# Shaping an antibody against a MoaD/ThiS protein

The target is a small MoaD/ThiS family protein from Thermocrinis, and the binder is an antibody Fv.

Target sequence: MRLNLHYRGKLIHLDIDKEEITVRDILNKLNLSRDYAFVIVNGEIAEEHQVVSAQDDIKVINAISGG

Starting design: VH: QVQLQESGPGLVKPSETLSLTCAVSGYSISSGYLWGWIRQPPGKGLEWIGSIIEIEATAYNPSLKSRVTISVDTSKNQFSLKLSSVTAADTAVYYCAGGRLNEVPKLNWGQGTLVTVSS VL: QSVLTQPPSVSAAPGQKVTISCSGSSSNMGDYSVSWYQQLPGTAPKKLIYDNNQRLSGIPDRFSGSKSGTSATLGITGLQTGDEADYYCGTRRNPAREVFGGGTKLEIK

The two are predicted to dock like this:
Amino acid sequence: MRLNLHYRGKLIHLDIDKEEITVRDILNKLNLSRDYAFVIVNGEIAEEHQVVSAQDDIKVINAISGG
Amino acid sequence: QVQLQESGPGLVKPSETLSLTCAVSGYSISSGYLWGWIRQPPGKGLEWIGSIIEIEATAYNPSLKSRVTISVDTSKNQFSLKLSSVTAADTAVYYCAGGRLNEVPKLNWGQGTLVTVSS
Amino acid sequence: QSVLTQPPSVSAAPGQKVTISCSGSSSNMGDYSVSWYQQLPGTAPKKLIYDNNQRLSGIPDRFSGSKSGTSATLGITGLQTGDEADYYCGTRRNPAREVFGGGTKLEIK
């Protein structure tokens, strides 16, 4: 499945070879630590096991990036 | 070292809004990663209410979401809790907690404040 | 609602040791890190252990934590009367949300 998400102020495209994609899969694909990164789905902070779809508004925040 | 101090009314009437403030000292609240509220009904366990992250995004306990608002006042170095339409079930000790990113695994707590909901 | 399971109470004599268990499922504990909190009567919770087995600064080494799969354990040796408290485990679902166990009352008899 291809996901479109916002990361560091840019729209990026991720291809993840799974039928059911979780927030944790997104963080893993981006090589981000679950301790320092989080995902906002449709305006709310998501849990790691939350399933996402291509229709969701997805924003990834990495707190280590300083900013 | 960060210190957190809850303040607000100890008694709230049913159907009114519970309003609490957490004063943050030690550093600017805007340099914090996570600020949140937890409560504990008398004789019961801990319940997470909600948090604000990077002073940008909020998360609320789904069971409370329709009644809860958490906000930040950077000019006063404070964050707050509002819980509307309270009942006796909302009687609890309310704790604020949070800190910078490198402090989150350790989590700093305030001392707690009892709020009683009674006529 | 995902609740981590703890025994309601445990008891032991001064100088003895106890363990307090915290059980979950693959979905609510699995690969999440476990924290442990002590709550003395009338006080705020105090974190003792984070990341399954790491003691916070100032916590004596007679407090220890471990985790295996969906089960976690707090161990306390050399029990003192001041250890009489409620003990909570917690797991963090995301950076903003923590889920707590029901708590265990430790009685020193």
């Amino acid at each position: 499945m291809r996901l479109n998400l916002h990361y560091r102020g840019k729209l990026i495209h991720l291809d993840i070879d799974k039928e059911e994609i979780t927030v944790r899969d997104i963080l893993n694909k981006l090589n981000l630590s679950r301790d320092y990164a989080f995902v906002i789905v449709n305006g709310e902070i998501a849990e790691e096991h939350q399933v996402v779809s291509a229709q969701d508004d997805i924003k990834v925040i990495n707190a280590i990036s300083g900013g | 070292q960060v210190q957190l101090q809850e303040s607000g009314p100890g008694l709230v009437k049913p159907s009114e809004t519970l309003s609490l403030t957490c004063a943050v000292s030690g550093y600017s609240i805007s340099s914090g990663y996570l600020w949140g509220w937890i409560r504990q009904p008398p004789g019961k366990g801990l319940e997470w209410i909600g948090s604000i992250i990077e002073i940008e995004a909020t998360a609320y306990n789904p069971s409370l979401k329709s009644r809860v608002t958490i906000s930040v006042d950077t000019s006063k170095n404070q964050f707050s809790l509002k819980l509307s339409s309270v009942t006796a079930a909302d009687t609890a000790v309310y704790y604020c907690a949070g800190g910078r990113l490198n402090e989150v695994p350790k989590l700093n707590w305030g001392q707690g404040t009892l709020v009683t909901v009674s006529s | 609602q995902s609740v981590l399971t703890q025994p309601p109470s445990v008891s032991a004599a001064p100088g003895q040791k106890v363990t307090i268990s915290c059980s979950g499922s693959s979905s609510n504990m699995g690969d999440y890190s476990v924290s442990w909190y002590q709550q003395l009567p009338g006080t705020a919770p105090k974190k003792l252990i984070y990341d399954n087995n790491q003691r916070l600064s100032g916590i004596p080494d007679r407090f220890s934590g471990s985790k295996s799969g969906t089960s976690a354990t707090l161990g306390i040796t050399g029990l003192q009367t001041g250890d009489e408290a409620d003990y909570y485990c917690g797991t963090r679902r995301n950076p903003a949300r923590e889920v707590f166990g029901g708590g265990t009352k430790l009685e020193i008899k």

The site spans strand residues F38, I40, K59 and I61, the loops around D35 and I45, and A63, with helical R24 nearby. Binder residues are marked VH or VL and numbered sequentially along each chain; all others belong to the target.

Every structure and binding outcome here comes from computation, not experiment. Each design is built on, and compared with, the best so far, called the working design.

## 1. What does I to F at VH position 55 do?

VH I55 sits in CDR-H2. The starting complex is too uncertain to assign it contacts.

Result: Predicted affinity increases, and this becomes the working design. VH F55 holds no consistent contact with the target, so contacts do not explain the gain.

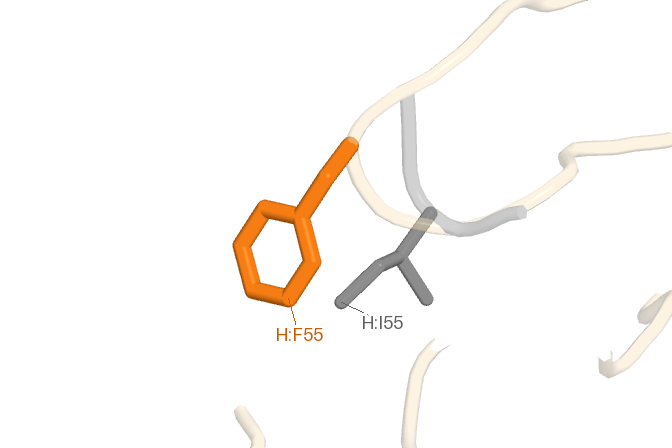
I to F at VH position 55, old side chain gray and new orange, with no target residues (blue in close-ups) near enough to draw. Each close-up shows one of several predicted models, with close polar atoms joined by dashes; the text counts only contacts that most of the models share.

## 2. What about A to Y at VH position 59 and L to E at VH position 101?

VH A59, in CDR-H2, rests against I45. VH L101, in CDR-H3, contacts F38 and A63.

Result: The pair is expected to hurt, and the model cannot place the binder reliably. Extra bulk beside I45 or a charge against nonpolar F38 could be responsible.

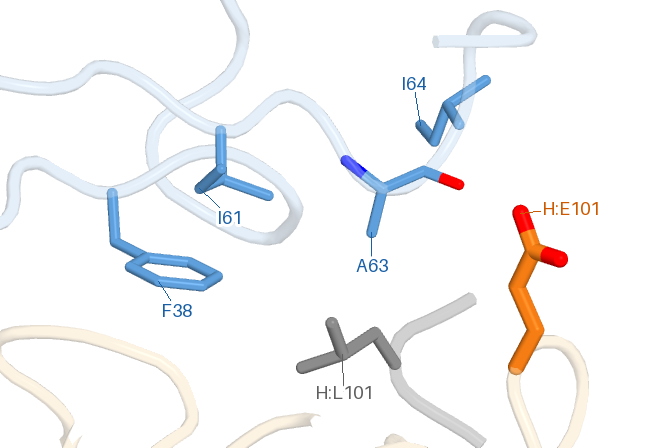
L to E at VH position 101, with F38, I61 and A63.

## 3. How do A to T at VH position 57 and A to I at VL position 96 fare?

VH A57 nestles against I40, E44 and I45, while VL A96, in CDR-L3, meets I45.

Result: This design is predicted to bind worse, with no dependable binding geometry. Both replacements add branched side chains where space may be tight.

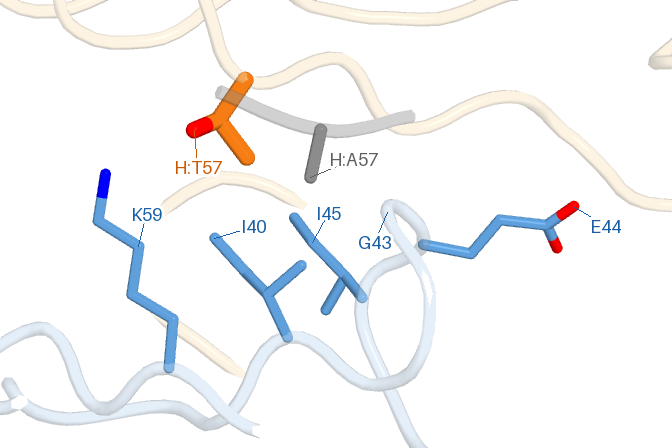
A to T at VH position 57, with I40, E44 and I45.

## 4. What follows from L to F at VH position 101 and R to Y at VL position 93?

VH L101 lies against F38 and A63. VL R93, in CDR-L3, grazes E48.

Result: Predicted affinity is about the same, and the working design stays. The binder shifts, leaving VH F101 brushing A63 and VL Y93 without a lasting partner. New contacts with I61, R34 and D35 may offset losses that include VH T58's backbone hydrogen bonds to G43 and I45.

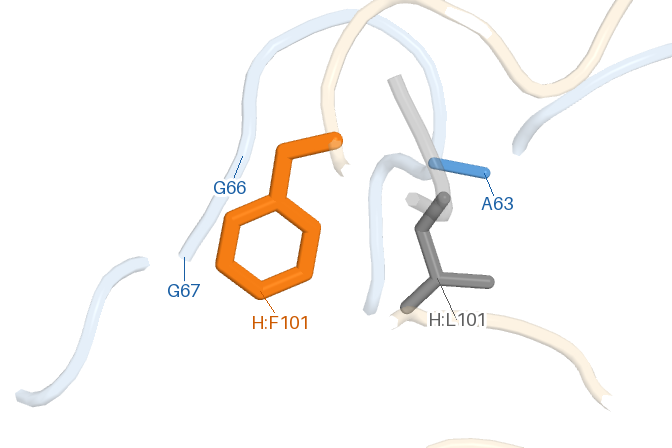
L to F at VH position 101, with A63, G66 and G67.

## 5. What about L to I at VH position 101 and V to L at VH position 104?

Both sit in CDR-H3. VH L101 contacts F38 and A63, whereas VH V104 has no regular partner.

Result: The model expects a stronger binder, and both replacements are kept. VH I101 preserves those contacts, and VH L104 just reaches D35 and A63. VH L34 now meets F38, VH E56 meets I61 and VL N94 meets I45, suggesting a snugger fit over the nonpolar surface.

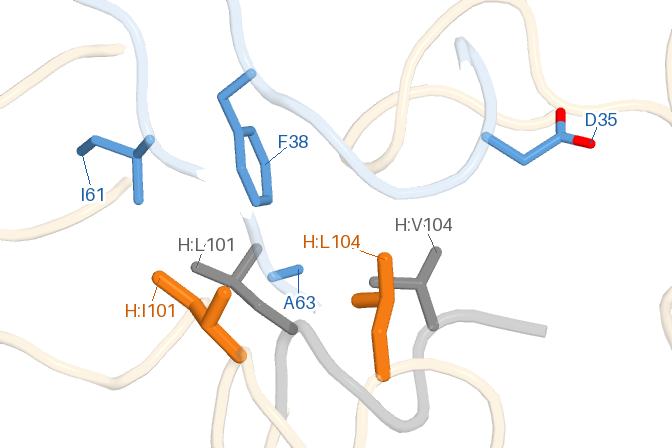
L to I at VH position 101 and V to L at VH position 104, with D35, F38, I61 and A63.

## 6. What do N to I at VH position 102 and N to V at VL position 94 do?

VH N102 skims A63. VL N94 leans on I45 and hydrogen bonds to the A46 backbone.

Result: Predicted affinity decreases sharply, and the binder's placement becomes uncertain. Valine's side chain cannot make that hydrogen bond, although either replacement could be at fault.

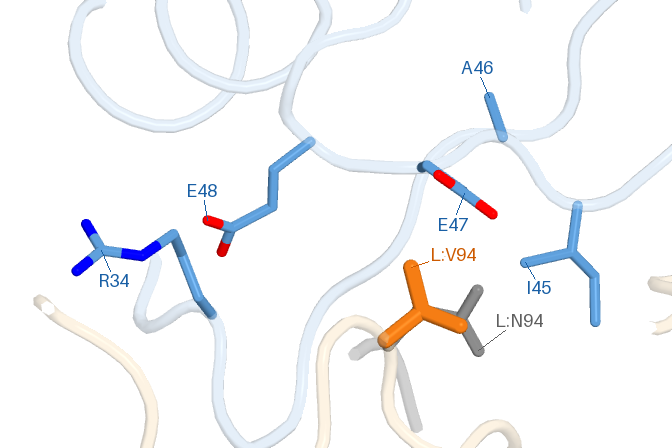
N to V at VL position 94, with I45, A46 and E47.

## 7. How do T to L at VH position 58 and Y to R at VL position 32 fare?

The VH T58 backbone hydrogen bonds to the backbones of G43 and I45. VL Y32, in CDR-L1, lies against R34.

Result: By the model, this design is far less likely to bind, and no reliable arrangement emerges. Leucine favors extended backbones less than threonine does, and arginine may repel R34.

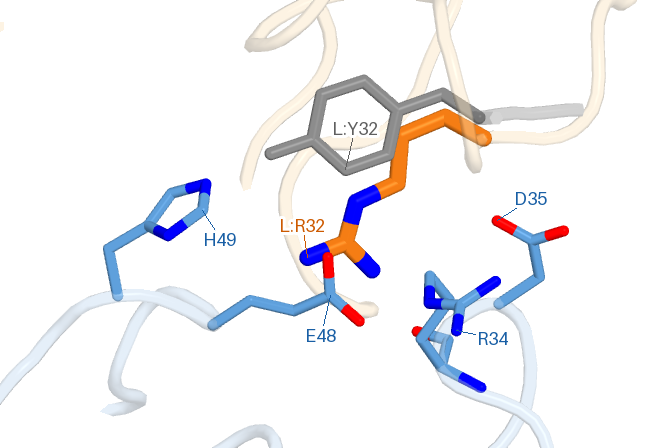
Y to R at VL position 32, with R34, D35 and E48.

## 8. What follows from N to S at VH position 102 and R to E at VL position 93?

VH N102 lightly touches A63, and VL R93 rests on E47.

Result: A weaker binder is expected. VH S102 gains a backbone hydrogen bond with A63, but VL E93 has no stable contact and VH T58 loses both backbone bonds. Glutamate plausibly suits the acidic E47 region poorly.

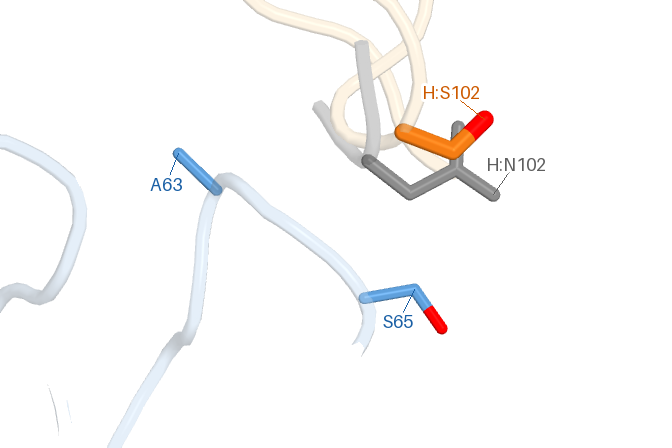
N to S at VH position 102, with A63 and S65.

## 9. What about A to L at VH position 57 and R to S at VL position 92?

VH A57 contacts I40 and I45. VL R92 lies against D35 and hydrogen bonds to its backbone.

Result: The pair is expected to hurt badly, leaving the complex ill defined. Both designs that enlarge VH A57 lose ground, which suggests crowding, though each carries a second replacement.

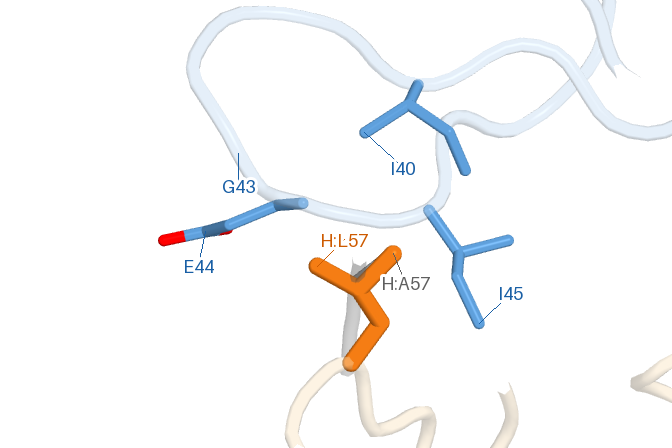
A to L at VH position 57, with I40, G43 and I45.

## 10. What do W to L at VH position 35 and N to S at VH position 102 do?

VH W35, in CDR-H1, makes no persistent target contact. VH N102 grazes A63.

Result: This design is predicted to bind better and becomes the working design. VH L35 stays off the target, and VH S102 still grazes A63. VH I53 gains I40 and VH F55 gains K59 and I61, while VH E56 loses its K59 salt bridge and I61 contact, and VH A57 leaves I45. Removing tryptophan may let CDR-H2 resettle, though that replacement is not tested alone.

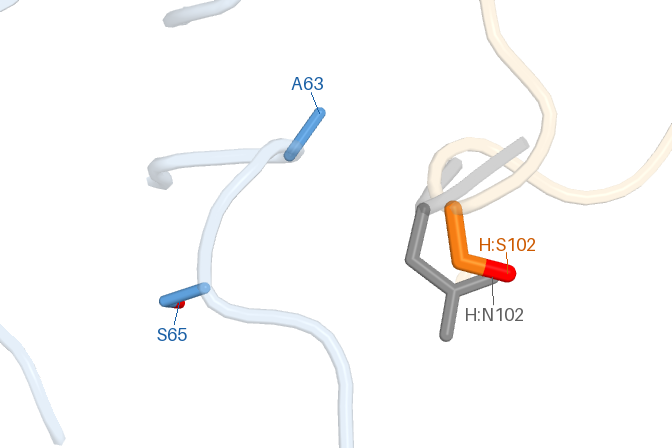
N to S at VH position 102, with A63 and S65.

## 11. How do I to Y at VH position 53 and P to G at VH position 105 fare?

VH I53, in CDR-H2, covers F38, I40 and I45. VH P105, in CDR-H3, brushes Y36.

Result: Predicted affinity decreases steeply. VH Y53 trades I45 for I61, VH G105 loses Y36, and VH L34 and VH F55 lose their hold on the strands. The larger ring may displace its neighbors, and glycine may loosen CDR-H3.

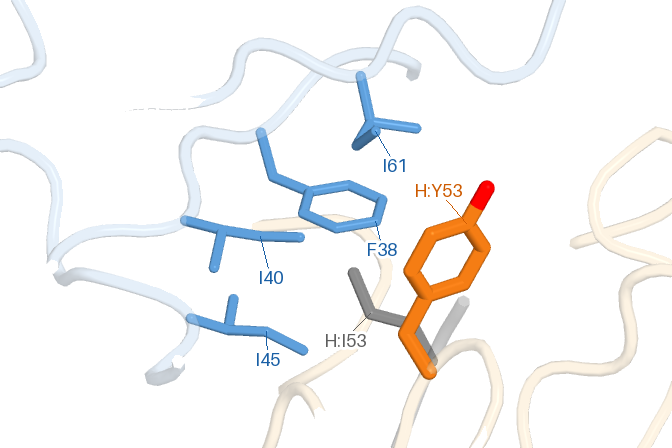
I to Y at VH position 53, with F38, I40, I45 and I61.

## 12. What about P to H at VH position 105 and D to Y at VL position 51?

VH P105 skims Y36. VL D51, in CDR-L2, contacts and hydrogen bonds to Y36, but sits near the similarly charged D35.

Result: The model rates binding as less likely. VL Y51 rests on D35, both positions lose Y36, and VH I101 leaves A63. Those losses apparently outweigh any relief from repulsion.

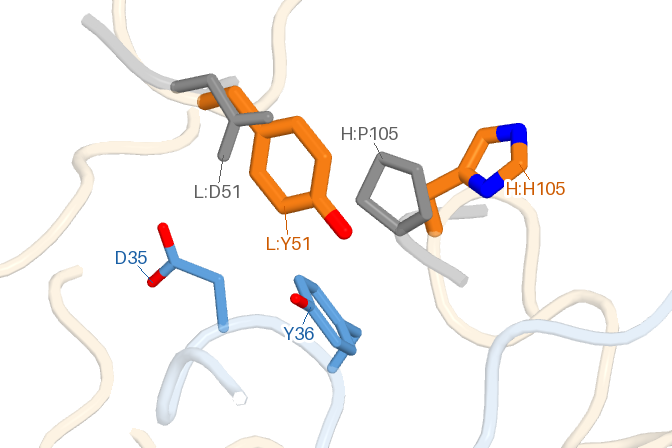
D to Y at VL position 51 and P to H at VH position 105, with D35 and Y36.

## 13. What follows from Y to E at VL position 50 and N to R at VL position 94?

Framework residue VL Y50 just reaches Y36. VL N94 hydrogen bonds to the A46 backbone.

Result: This is expected to be a much weaker binder. VL E50 has no regular partner, and VL R94 bonds to the R34 backbone instead. VL S33 loses its hydrogen bond to D35 and VL D51 no longer rests on Y36, suggesting that VL's fit to this loop is disturbed.

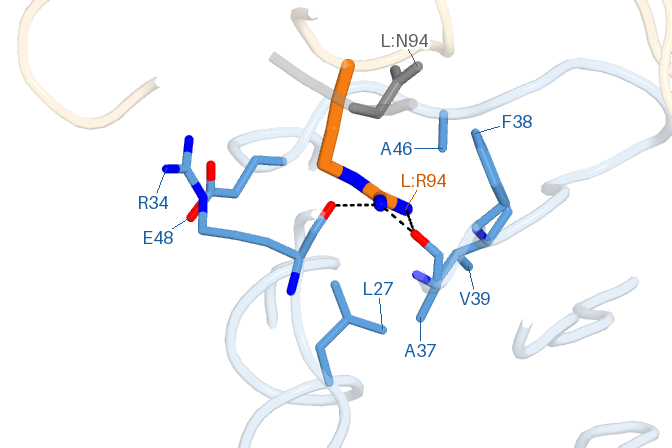
N to R at VL position 94, with R34, F38, A46 and E48.

## 14. What do D to E at VL position 31 and R to Y at VL position 93 do?

VL D31, in CDR-L1, forms salt bridges with R24 and R34 and a backbone hydrogen bond to R34, close to acidic E48. VL R93 forms a salt bridge with E47.

Result: Predicted affinity is essentially unchanged, so neither replacement is kept. VL E31 retains both salt bridges, while VL Y93 only brushes E47. New bonds from VL S33 and VL R92 to D35 may compensate.

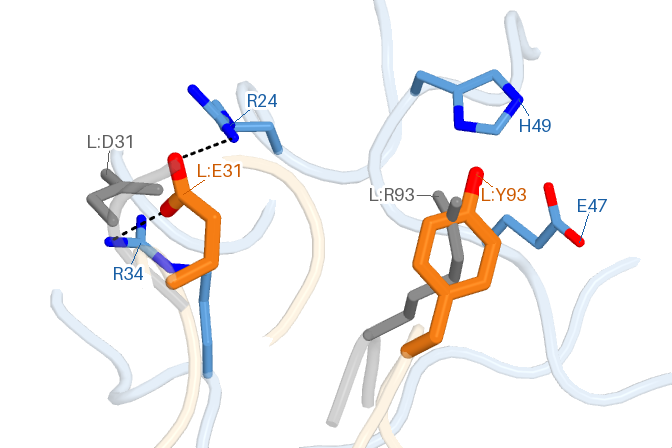
D to E at VL position 31 and R to Y at VL position 93, with R24, R34 and E47.

## 15. How do P to E at VH position 105 and Y to S at VL position 32 fare?

VH P105 grazes Y36, and VL Y32 lies against R34 and E48.

Result: The design is predicted to bind worse. VH E105 hydrogen bonds to Y36 and VL S32 to R34, but VH I101 leaves A63 and VH L104 leaves F38. The new bonds probably cannot repay the lost packing.

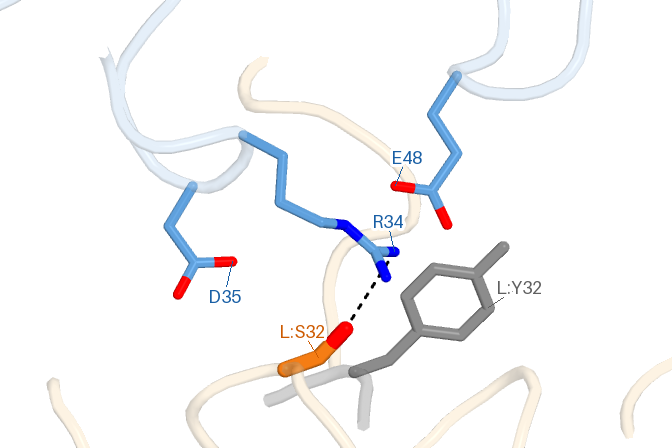
Y to S at VL position 32, with R34, D35 and E48.

## 16. What about R to Q at VL position 92 and P to Q at VL position 95?

Both lie in CDR-L3. VL R92 now lacks a consistent partner, while VL P95 contacts the stretch from R34 to F38.

Result: Predicted affinity increases, and both replacements are kept. VL Q92 brushes D35, VL Q95 contacts only F38, and VH I53 gains I61. Releasing proline's constraint may help the loop settle, but the contacts offer no clear explanation.

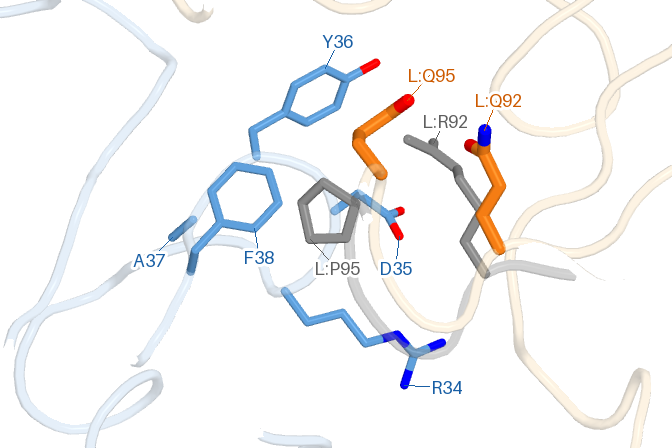
P to Q at VL position 95 and R to Q at VL position 92, with D35, Y36 and F38.

## The final design

Design 16 is the best overall, combining the replacements from designs 1, 5, 10 and 16. It is predicted to bind far better than the start, with a confidently modelled interface.

Final design: VH: QVQLQESGPGLVKPSETLSLTCAVSGYSISSGYLLGWIRQPPGKGLEWIGSIIEFEATAYNPSLKSRVTISVDTSKNQFSLKLSSVTAADTAVYYCAGGRISELPKLNWGQGTLVTVSS VL: QSVLTQPPSVSAAPGQKVTISCSGSSSNMGDYSVSWYQQLPGTAPKKLIYDNNQRLSGIPDRFSGSKSGTSATLGITGLQTGDEADYYCGTQRNQAREVFGGGTKLEIK

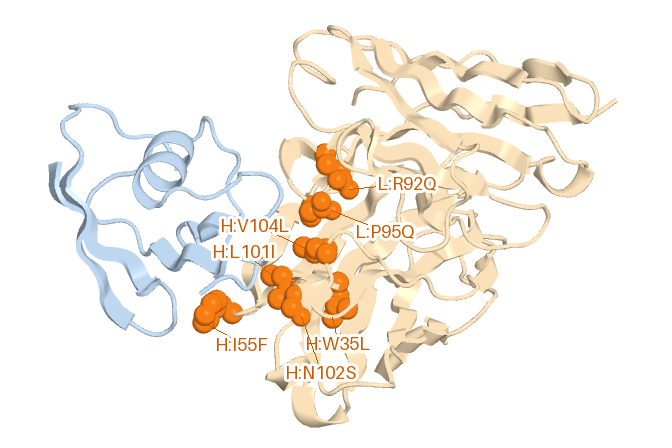
The final complex, target pale blue and binder pale orange, with side chains that differ from the start as orange spheres.

## What this target wants

The predictions favor nonpolar cover for F38, I40, I45 and I61. Aliphatic side chains at VH positions 34, 53, 101 and 104 gather around F38, and VH F55 rests on K59 and I61. Alanines at VH positions 57 and 59 and VL position 96 fit against I40 or I45, while VH T58 pairs with the G43 and I45 backbone.

Around this patch, the favored design matches charges: VL D31 with R34, VH K65 with E44, and VL R93 and VL R97 with E47, although tyrosine appears tolerable at VL position 93. It also keeps VL Y32 against R34 and hydrogen bonds from VL S33 to D35 and VL D51 to Y36.

The predictions argue against enlarging the alanines or VH I53, putting acid against F38 or E47, and replacing VL Y32, VL N94 or VH P105. These cautions come from paired replacements, so no single position's share is certain.